# A nanobody against a Leptonema response regulator receiver protein

The target was a response regulator receiver protein from Leptonema, possibly a single domain of it: MQAKFLICDDQKIRVQEIRQFLGANPKYTIVETFTNGREVADWVKRNPGKADVLILDIIMPVMDGYAAFFEIKQADPKLKVYFVSVENSPPLVKELAAQGAVGFSPKPLDRDKFVEKIKQIVGF

The starting binder was a nanobody (VHH): QVQLQESGGGLVQSGGSLRLSCAASRNISGFQRIGWYRQAPGNQRELVASIFYSGIKFYVDSVKGRFTISRDIAENTVYLQMNSLNPEDTAVYYCKGDTKTDDDTEQYWGKGTQVTVSS

The two are predicted to dock like this:
Amino acid sequence: MQAKFLICDDQKIRVQEIRQFLGANPKYTIVETFTNGREVADWVKRNPGKADVLILDIIMPVMDGYAAFFEIKQADPKLKVYFVSVENSPPLVKELAAQGAVGFSPKPLDRDKFVEKIKQIVGF
Amino acid sequence: QVQLQESGGGLVQSGGSLRLSCAASRNISGFQRIGWYRQAPGNQRELVASIFYSGIKFYVDSVKGRFTISRDIAENTVYLQMNSLNPEDTAVYYCKGDTKTDDDTEQYWGKGTQVTVSS
């Protein structure tokens, strides 16, 4: 049993941090990483069903994660989207959950809380 | 250094309208997100509305259908049109801009403008 992950964050240090946290589980595979919402949304449109979970930032150049989320849900409704962001206003987090986001972690990311939430989402 | 300046606040009767402006000292197309927040006495500053770089807008439930956020890139200004105002809308309204650096998100706040809605 294996879970395939996408990571989208414009900051290299955040991408590497998330790779490191997910990389501790050998059943997790990082399929691709992206630096803005346009890149990940376009990739998902071309590759529906090729990933299980997207870790997505909100505040990014070119295309924000909020816009990307809606495009992605249209292109691959089965892709689980998990937000990791400095933007943590409760009404926005509630709206993202209502629109089908599977989880949210604020930045700075707590490794143990993040990994535990991911295990709950994927089951391992 | 970016500066944000709000204007357009004031006293208005319930059911009335106001238009807030947030003028930026530099090109607003460089912001990944611009938002309006408000703070009533004794409360935390809370999100009201955002406009993202993409042009997508977000509103909290309490203002949906009554408030409209917009931007004019040529004038470096973001607006909040507030209609059907009620006393619960009384607060200091702040403009906030978010930009990105290589290592962090930088946040810029205006000084605020008072909105008072009388019954």

The site consisted mostly of target loops. A largely hydrophobic stretch from Ile58 to Met63 led to Asp64 and a helix bearing Tyr66 and Ala67, while another helix presented Pro91 and Leu92. The target's Asp10, Asp57 and Glu87 added negative charge. All three of the nanobody's recognition loops, CDR1 to CDR3, met this surface. Residues are numbered sequentially along each chain, not by an antibody scheme.

All structures and outcomes here were predicted by computation, and none was checked by experiment. Each step altered the current lead, initially the starting nanobody, and its swaps were kept only if predicted binding improved.

## CDR2 beside the target's Asp64 and Tyr66

Step 1 put tyrosine in place of Phe52 and valine in place of Phe58. Phe52 had rested on the target's Ile58, Asp64 and Tyr66, and Phe58 on Tyr66, Pro91, Leu92 and Glu95. Predicted affinity was lower. The variant could not be placed reliably, and either the added hydroxyl or the lost ring may have disturbed the packing.

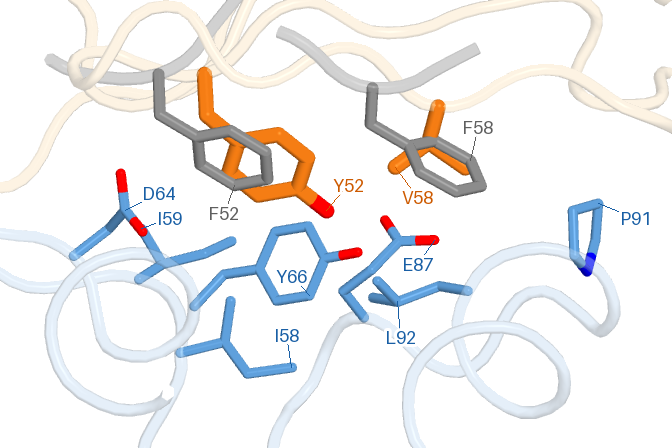
Tyrosine in place of Phe52 and valine in place of Phe58, with old side chains gray, new ones orange, and target residues, including Tyr66 and Pro91, blue. Dashes in these pictures mark polar contacts in a single prediction; the text follows the consensus of the predictions, so the two can differ.

Step 2 tried valine in place of Ser54, which hydrogen-bonded to the target's Asp64, and leucine in place of Ile56, which lay against Tyr66 and Ala67. The variant was predicted to bind more weakly, and its position was uncertain. Valine's lack of a hydroxyl offered a plausible cause, though the leucine could have contributed.

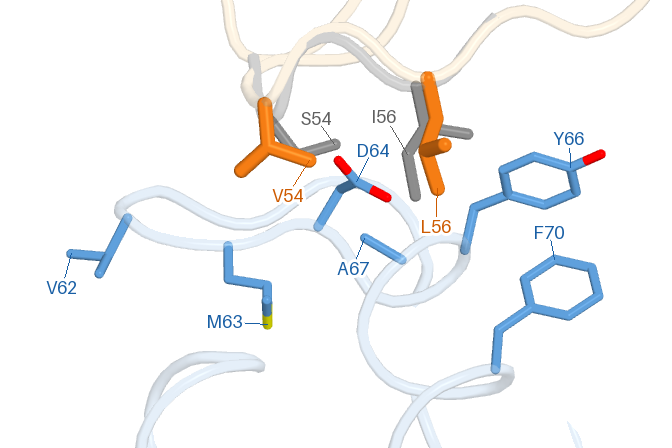
Valine in place of Ser54 and leucine in place of Ile56, near the target's Asp64, Tyr66 and Ala67.

## The rim and the surroundings of the target's Glu87

In step 3, phenylalanine went in place of Asp103, a CDR3 residue that only grazed the target's Gln11. Predicted affinity was essentially unchanged. The ring made similarly marginal contact with Gln11, suggesting that it found little to pack against.

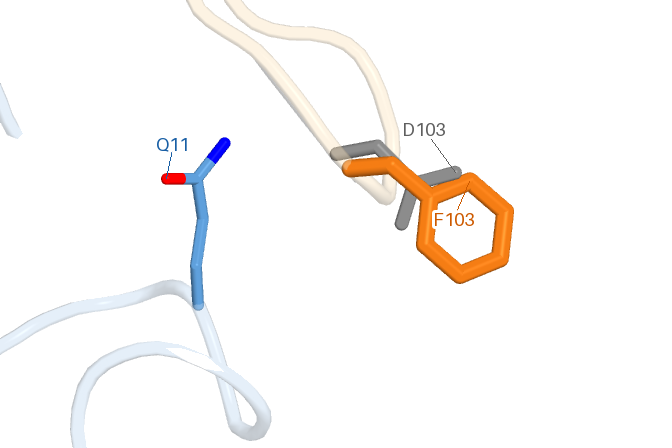
Phenylalanine in place of Asp103, beside the target's Gln11.

Step 4 combined histidine in place of Arg33, asparagine in place of Phe52 and leucine in place of Tyr53. On the target, Arg33 had formed a salt bridge with Glu87, Phe52 had touched Ile58, Asp64 and Tyr66, and Tyr53 had leaned on Val62. This was a far poorer predicted binder, with no dependable binding geometry. Exchanging a packed ring for a small polar amide may have been costly, but the three effects could not be separated.

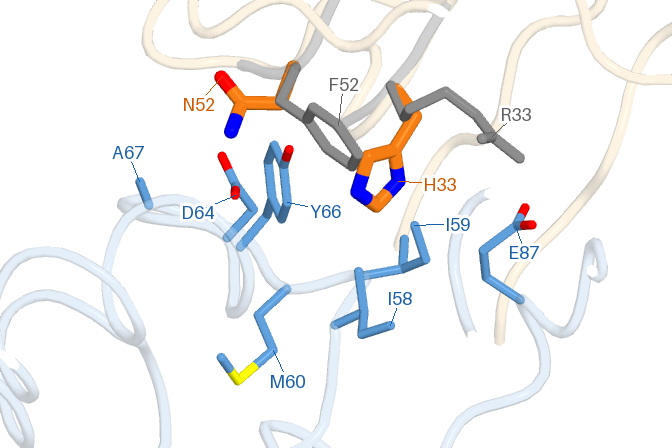
Asparagine in place of Phe52 and histidine in place of Arg33, overlaid on the earlier design's pose near the target's Ile58, Tyr66 and Glu87.

Step 5 introduced valine in place of Lys57, which brushed the target's Tyr66. Predicted binding stayed about level, leaving the starting nanobody as the current lead. Valine held no lasting contact, so the lysine had probably contributed little.

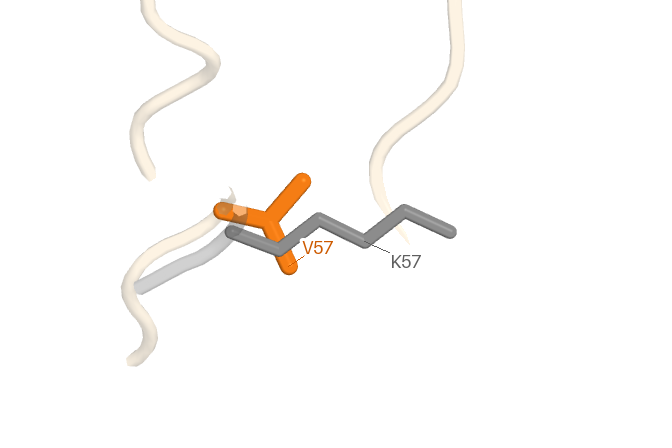
Valine in place of Lys57, with no target residue near enough to draw.

Step 6 set leucine in place of Arg33, the salt-bridge partner of the target's Glu87. Predicted affinity was higher, and this variant became the current lead. Leu33 nestled against the target's Ile59 and Glu87, while the binder's Lys96 took up a salt bridge with Glu87. The interface apparently gained hydrophobic packing without leaving that acid unpaired.

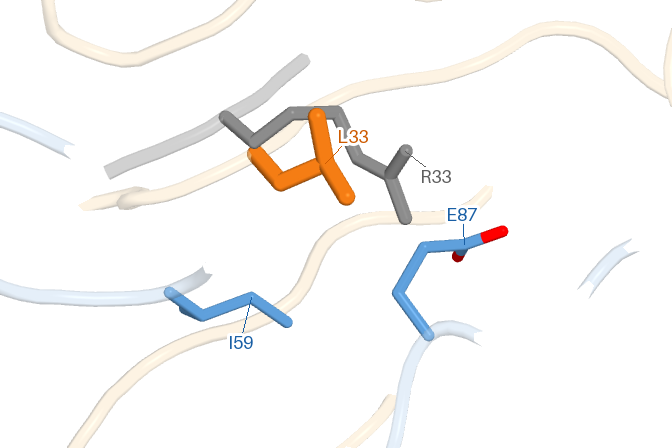
Leucine in place of Arg33, beside the target's Ile59 and Glu87.

## Aromatic and polar contacts of CDR2 and CDR3

Step 7 paired tyrosine in place of Phe58 with serine in place of Thr101. In the current lead, Phe58 covered the target's Pro91, Leu92 and Glu95, and the backbone of Thr101 hydrogen-bonded to Gln11. The pair was expected to reduce affinity sharply, and no trustworthy complex emerged. Since serine could in principle keep a backbone bond, a poorly accommodated tyrosine hydroxyl seemed the likelier cause, although neither swap was tried alone.

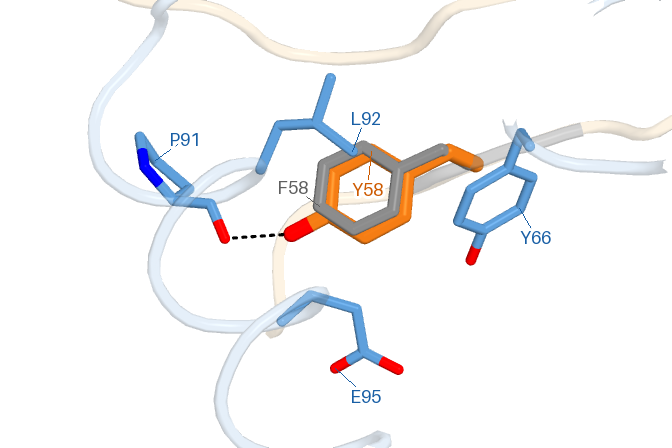
Tyrosine in place of Phe58, near the target's Tyr66, Pro91, Leu92 and Glu95.

Step 8 brought lysine in place of Phe58, serine in place of Lys100 and glutamine in place of Asp103. Phe58 lay on the same helix, and Asp103 skimmed the target's Gln11. Lys100 formed salt bridges with the target's Asp10 and Asp57, and both packed against Ile59 and hydrogen-bonded to its backbone. Predicted affinity was much lower, and the new contacts could not be established. Placing a charge on a hydrophobic patch and removing the salt bridges were both plausible penalties.

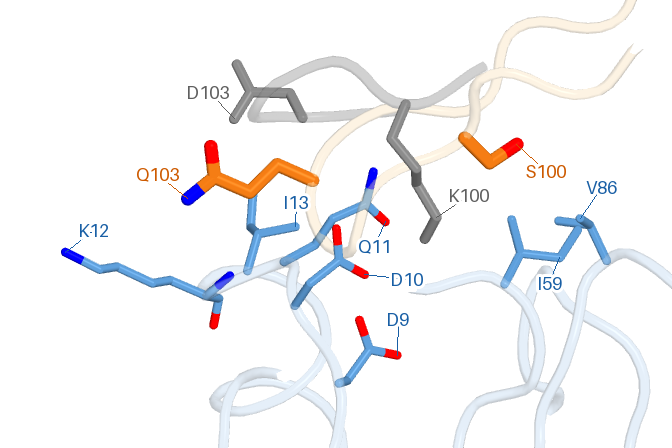
Serine in place of Lys100 and glutamine in place of Asp103, overlaid on the earlier design's pose near the target's Asp10, Gln11 and Ile59.

Step 9 tested asparagine in place of Ser54, which now hydrogen-bonded to the target's Asp64 through both backbone and side chain. The nanobody was predicted to bind far more weakly and had no well-defined placement. Asparagine can also donate hydrogen bonds, so the position probably depended on serine's small size and geometry as well as its polarity.

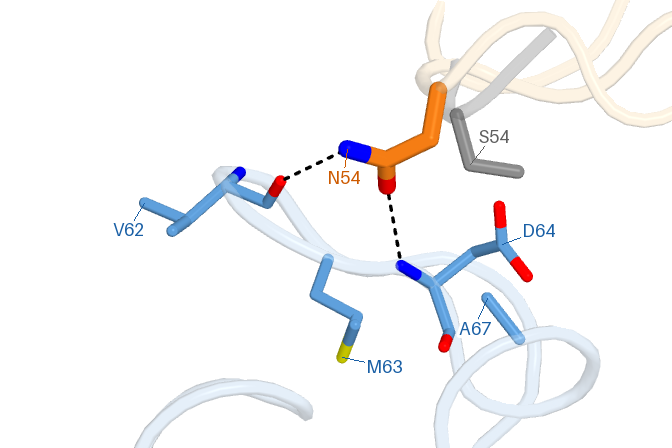
Asparagine in place of Ser54, near the target's Val62, Met63 and Asp64.

Step 10 put methionine in place of Leu33, asparagine in place of Phe52 and alanine in place of Ser54. On the target, Leu33 had touched Ile59 and Glu87, Phe52 had met Ile58, Asp64, Tyr66 and Leu92, and Ser54 had bonded to Asp64. A much poorer predicted binder resulted, its orientation unresolved. Lost aromatic packing and a lost hydroxyl would fit the earlier results, but no single swap could be blamed.

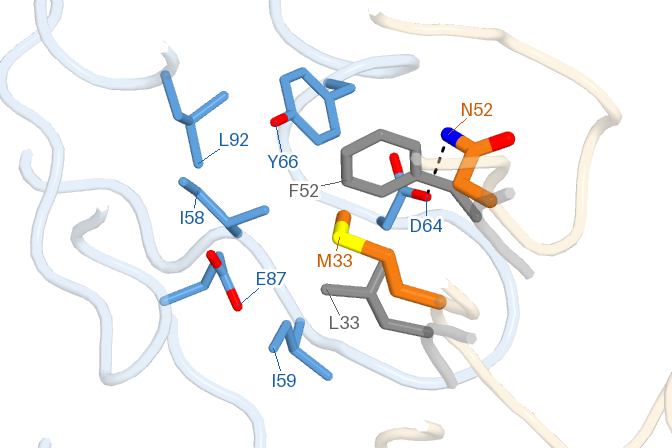
Asparagine in place of Phe52 and methionine in place of Leu33, near the target's Ile59, Tyr66 and Glu87.

## The target loop from Ile59 to Asp64

Step 11 tried valine in place of Tyr53, which rested on the target's Val62. The variant was predicted to bind more tightly, and Val53 joined Leu33 in the current lead. Valine contacted the target's Met63 and Asp64 instead, suggesting that a compact side chain fitted this part of the loop more closely.

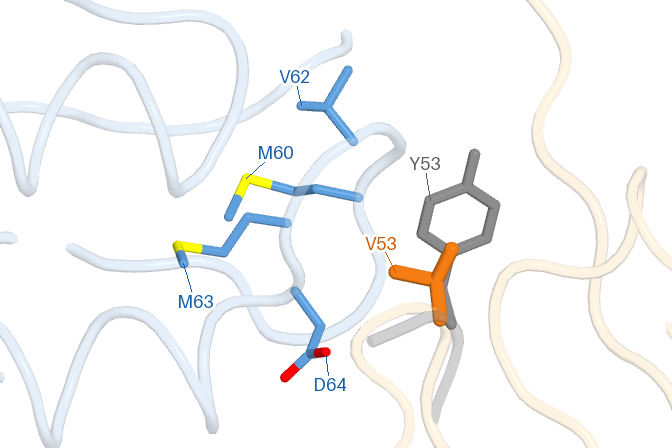
Valine in place of Tyr53, beside the target's Val62, Met63 and Asp64.

Step 12 introduced isoleucine in place of Phe31, which had no persistent target contact, and leucine in place of Gln32, which touched the target's Ile59. These swaps were expected to enhance affinity, and both were kept. Ile31 also lacked a steady partner, whereas Leu32 spread across the target's Ile59, Met60 and Pro61. That hydrophobic match may explain the gain, though the leucine's effect was not isolated.

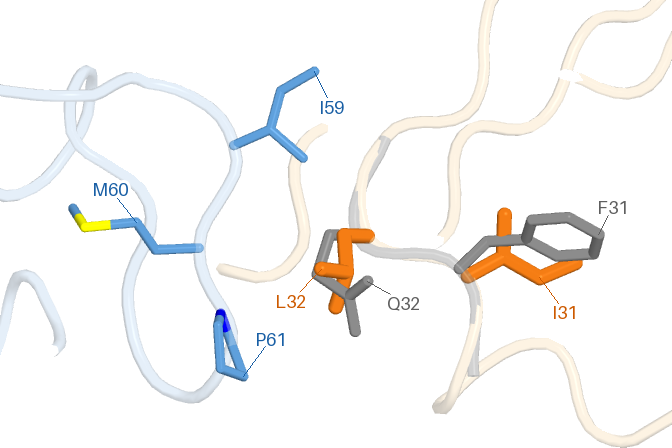
Leucine in place of Gln32 and isoleucine in place of Phe31, with the target's Ile59, Met60 and Pro61.

## The edges near the target's Gln11, Ile13 and Ala67

In step 13, aspartate went in place of Thr101, whose backbone hydrogen-bonded to the target's Gln11. Predicted affinity was lower. Asp101 made no stable contact, and the backbone of the binder's Asp103 bonded to Gln11 instead. Another negative charge in an already acidic CDR3 may have shifted the loop.

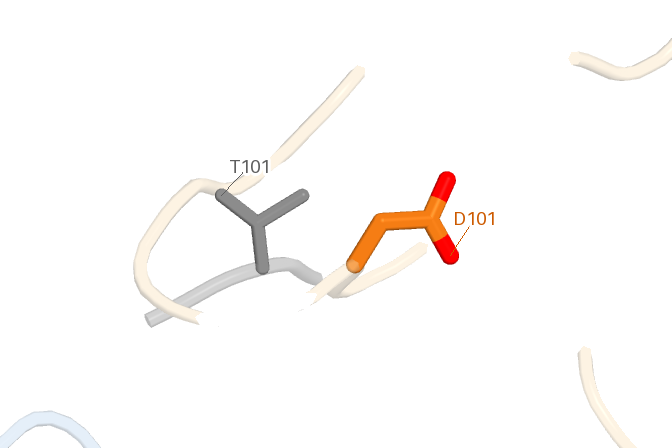
Aspartate in place of Thr101, with no target residue close enough to show.

Step 14 set tyrosine in place of Asp103, which lightly touched the target's Gln11 and Ile13. Predicted affinity hardly moved, and the swap was not kept. The ring settled against Ile13, but that contact apparently brought little net benefit.

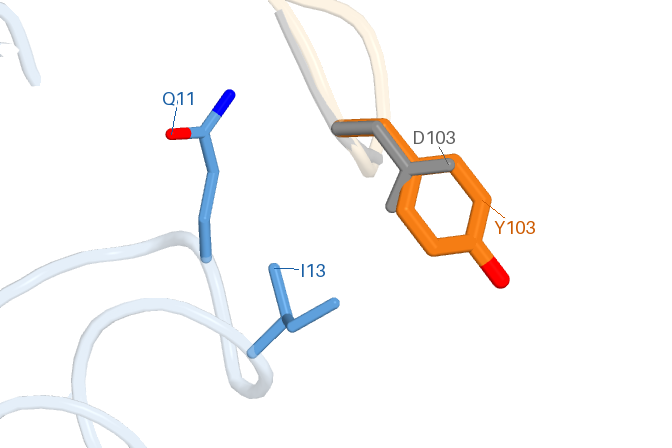
Tyrosine in place of Asp103, beside the target's Gln11 and Ile13.

Step 15 combined threonine in place of Ile56, glutamate in place of Asp102 and tyrosine in place of Asp103. Ile56 had lain against the target's Tyr66 and Ala67, while both aspartates had grazed Gln11 and Ile13. This was a better predicted binder, and all three swaps were retained. On the target, Thr56 kept only Tyr66, Glu102 still grazed Gln11 and Ile13, and Tyr103 rested on Ile13. The binder's Phe58 also regained contact with Tyr66. Since Tyr103 alone had been neutral, the gain probably required at least one other swap, perhaps through a repacking of CDR2.

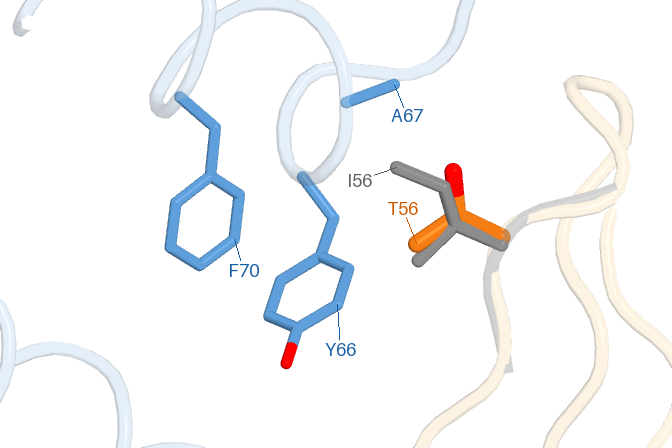
Threonine in place of Ile56, near the target's Tyr66, Ala67 and Phe70.

## The whole interface

The best design came from step 15 and was predicted to bind far more tightly than the start, with a confidently modelled interface. It carried Ile31, Leu32, Leu33, Val53, Thr56, Glu102 and Tyr103: QVQLQESGGGLVQSGGSLRLSCAASRNISGILLIGWYRQAPGNQRELVASIFVSGTKFYVDSVKGRFTISRDIAENTVYLQMNSLNPEDTAVYYCKGDTKTEYDTEQYWGKGTQVTVSS

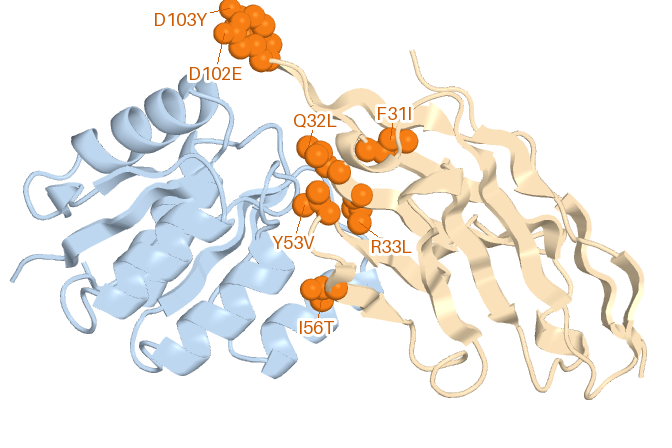
The final complex, with the target pale blue, the binder pale orange and side chains that differ from the start as orange spheres.

The predictions favored aliphatic side chains at binder positions 32, 33 and 53, along the target's loop from Ile59 to Asp64. They also favored retaining Phe52 and Phe58 around the target's Tyr66, although these were only changed alongside other residues. Polar anchors completed the modelled interface: the binder's small Ser54 at Asp64, Lys96 at Glu87, Lys100 at Asp10 and Asp57, and the Thr101 backbone at Gln11.

Binder positions 57 and 103 tolerated the single swaps tried. The predictions argued most directly against asparagine at 54 and aspartate at 101. With less certainty, they also argued against removing or hydroxylating the rings at 52 and 58, and against giving up the positive charge at 100.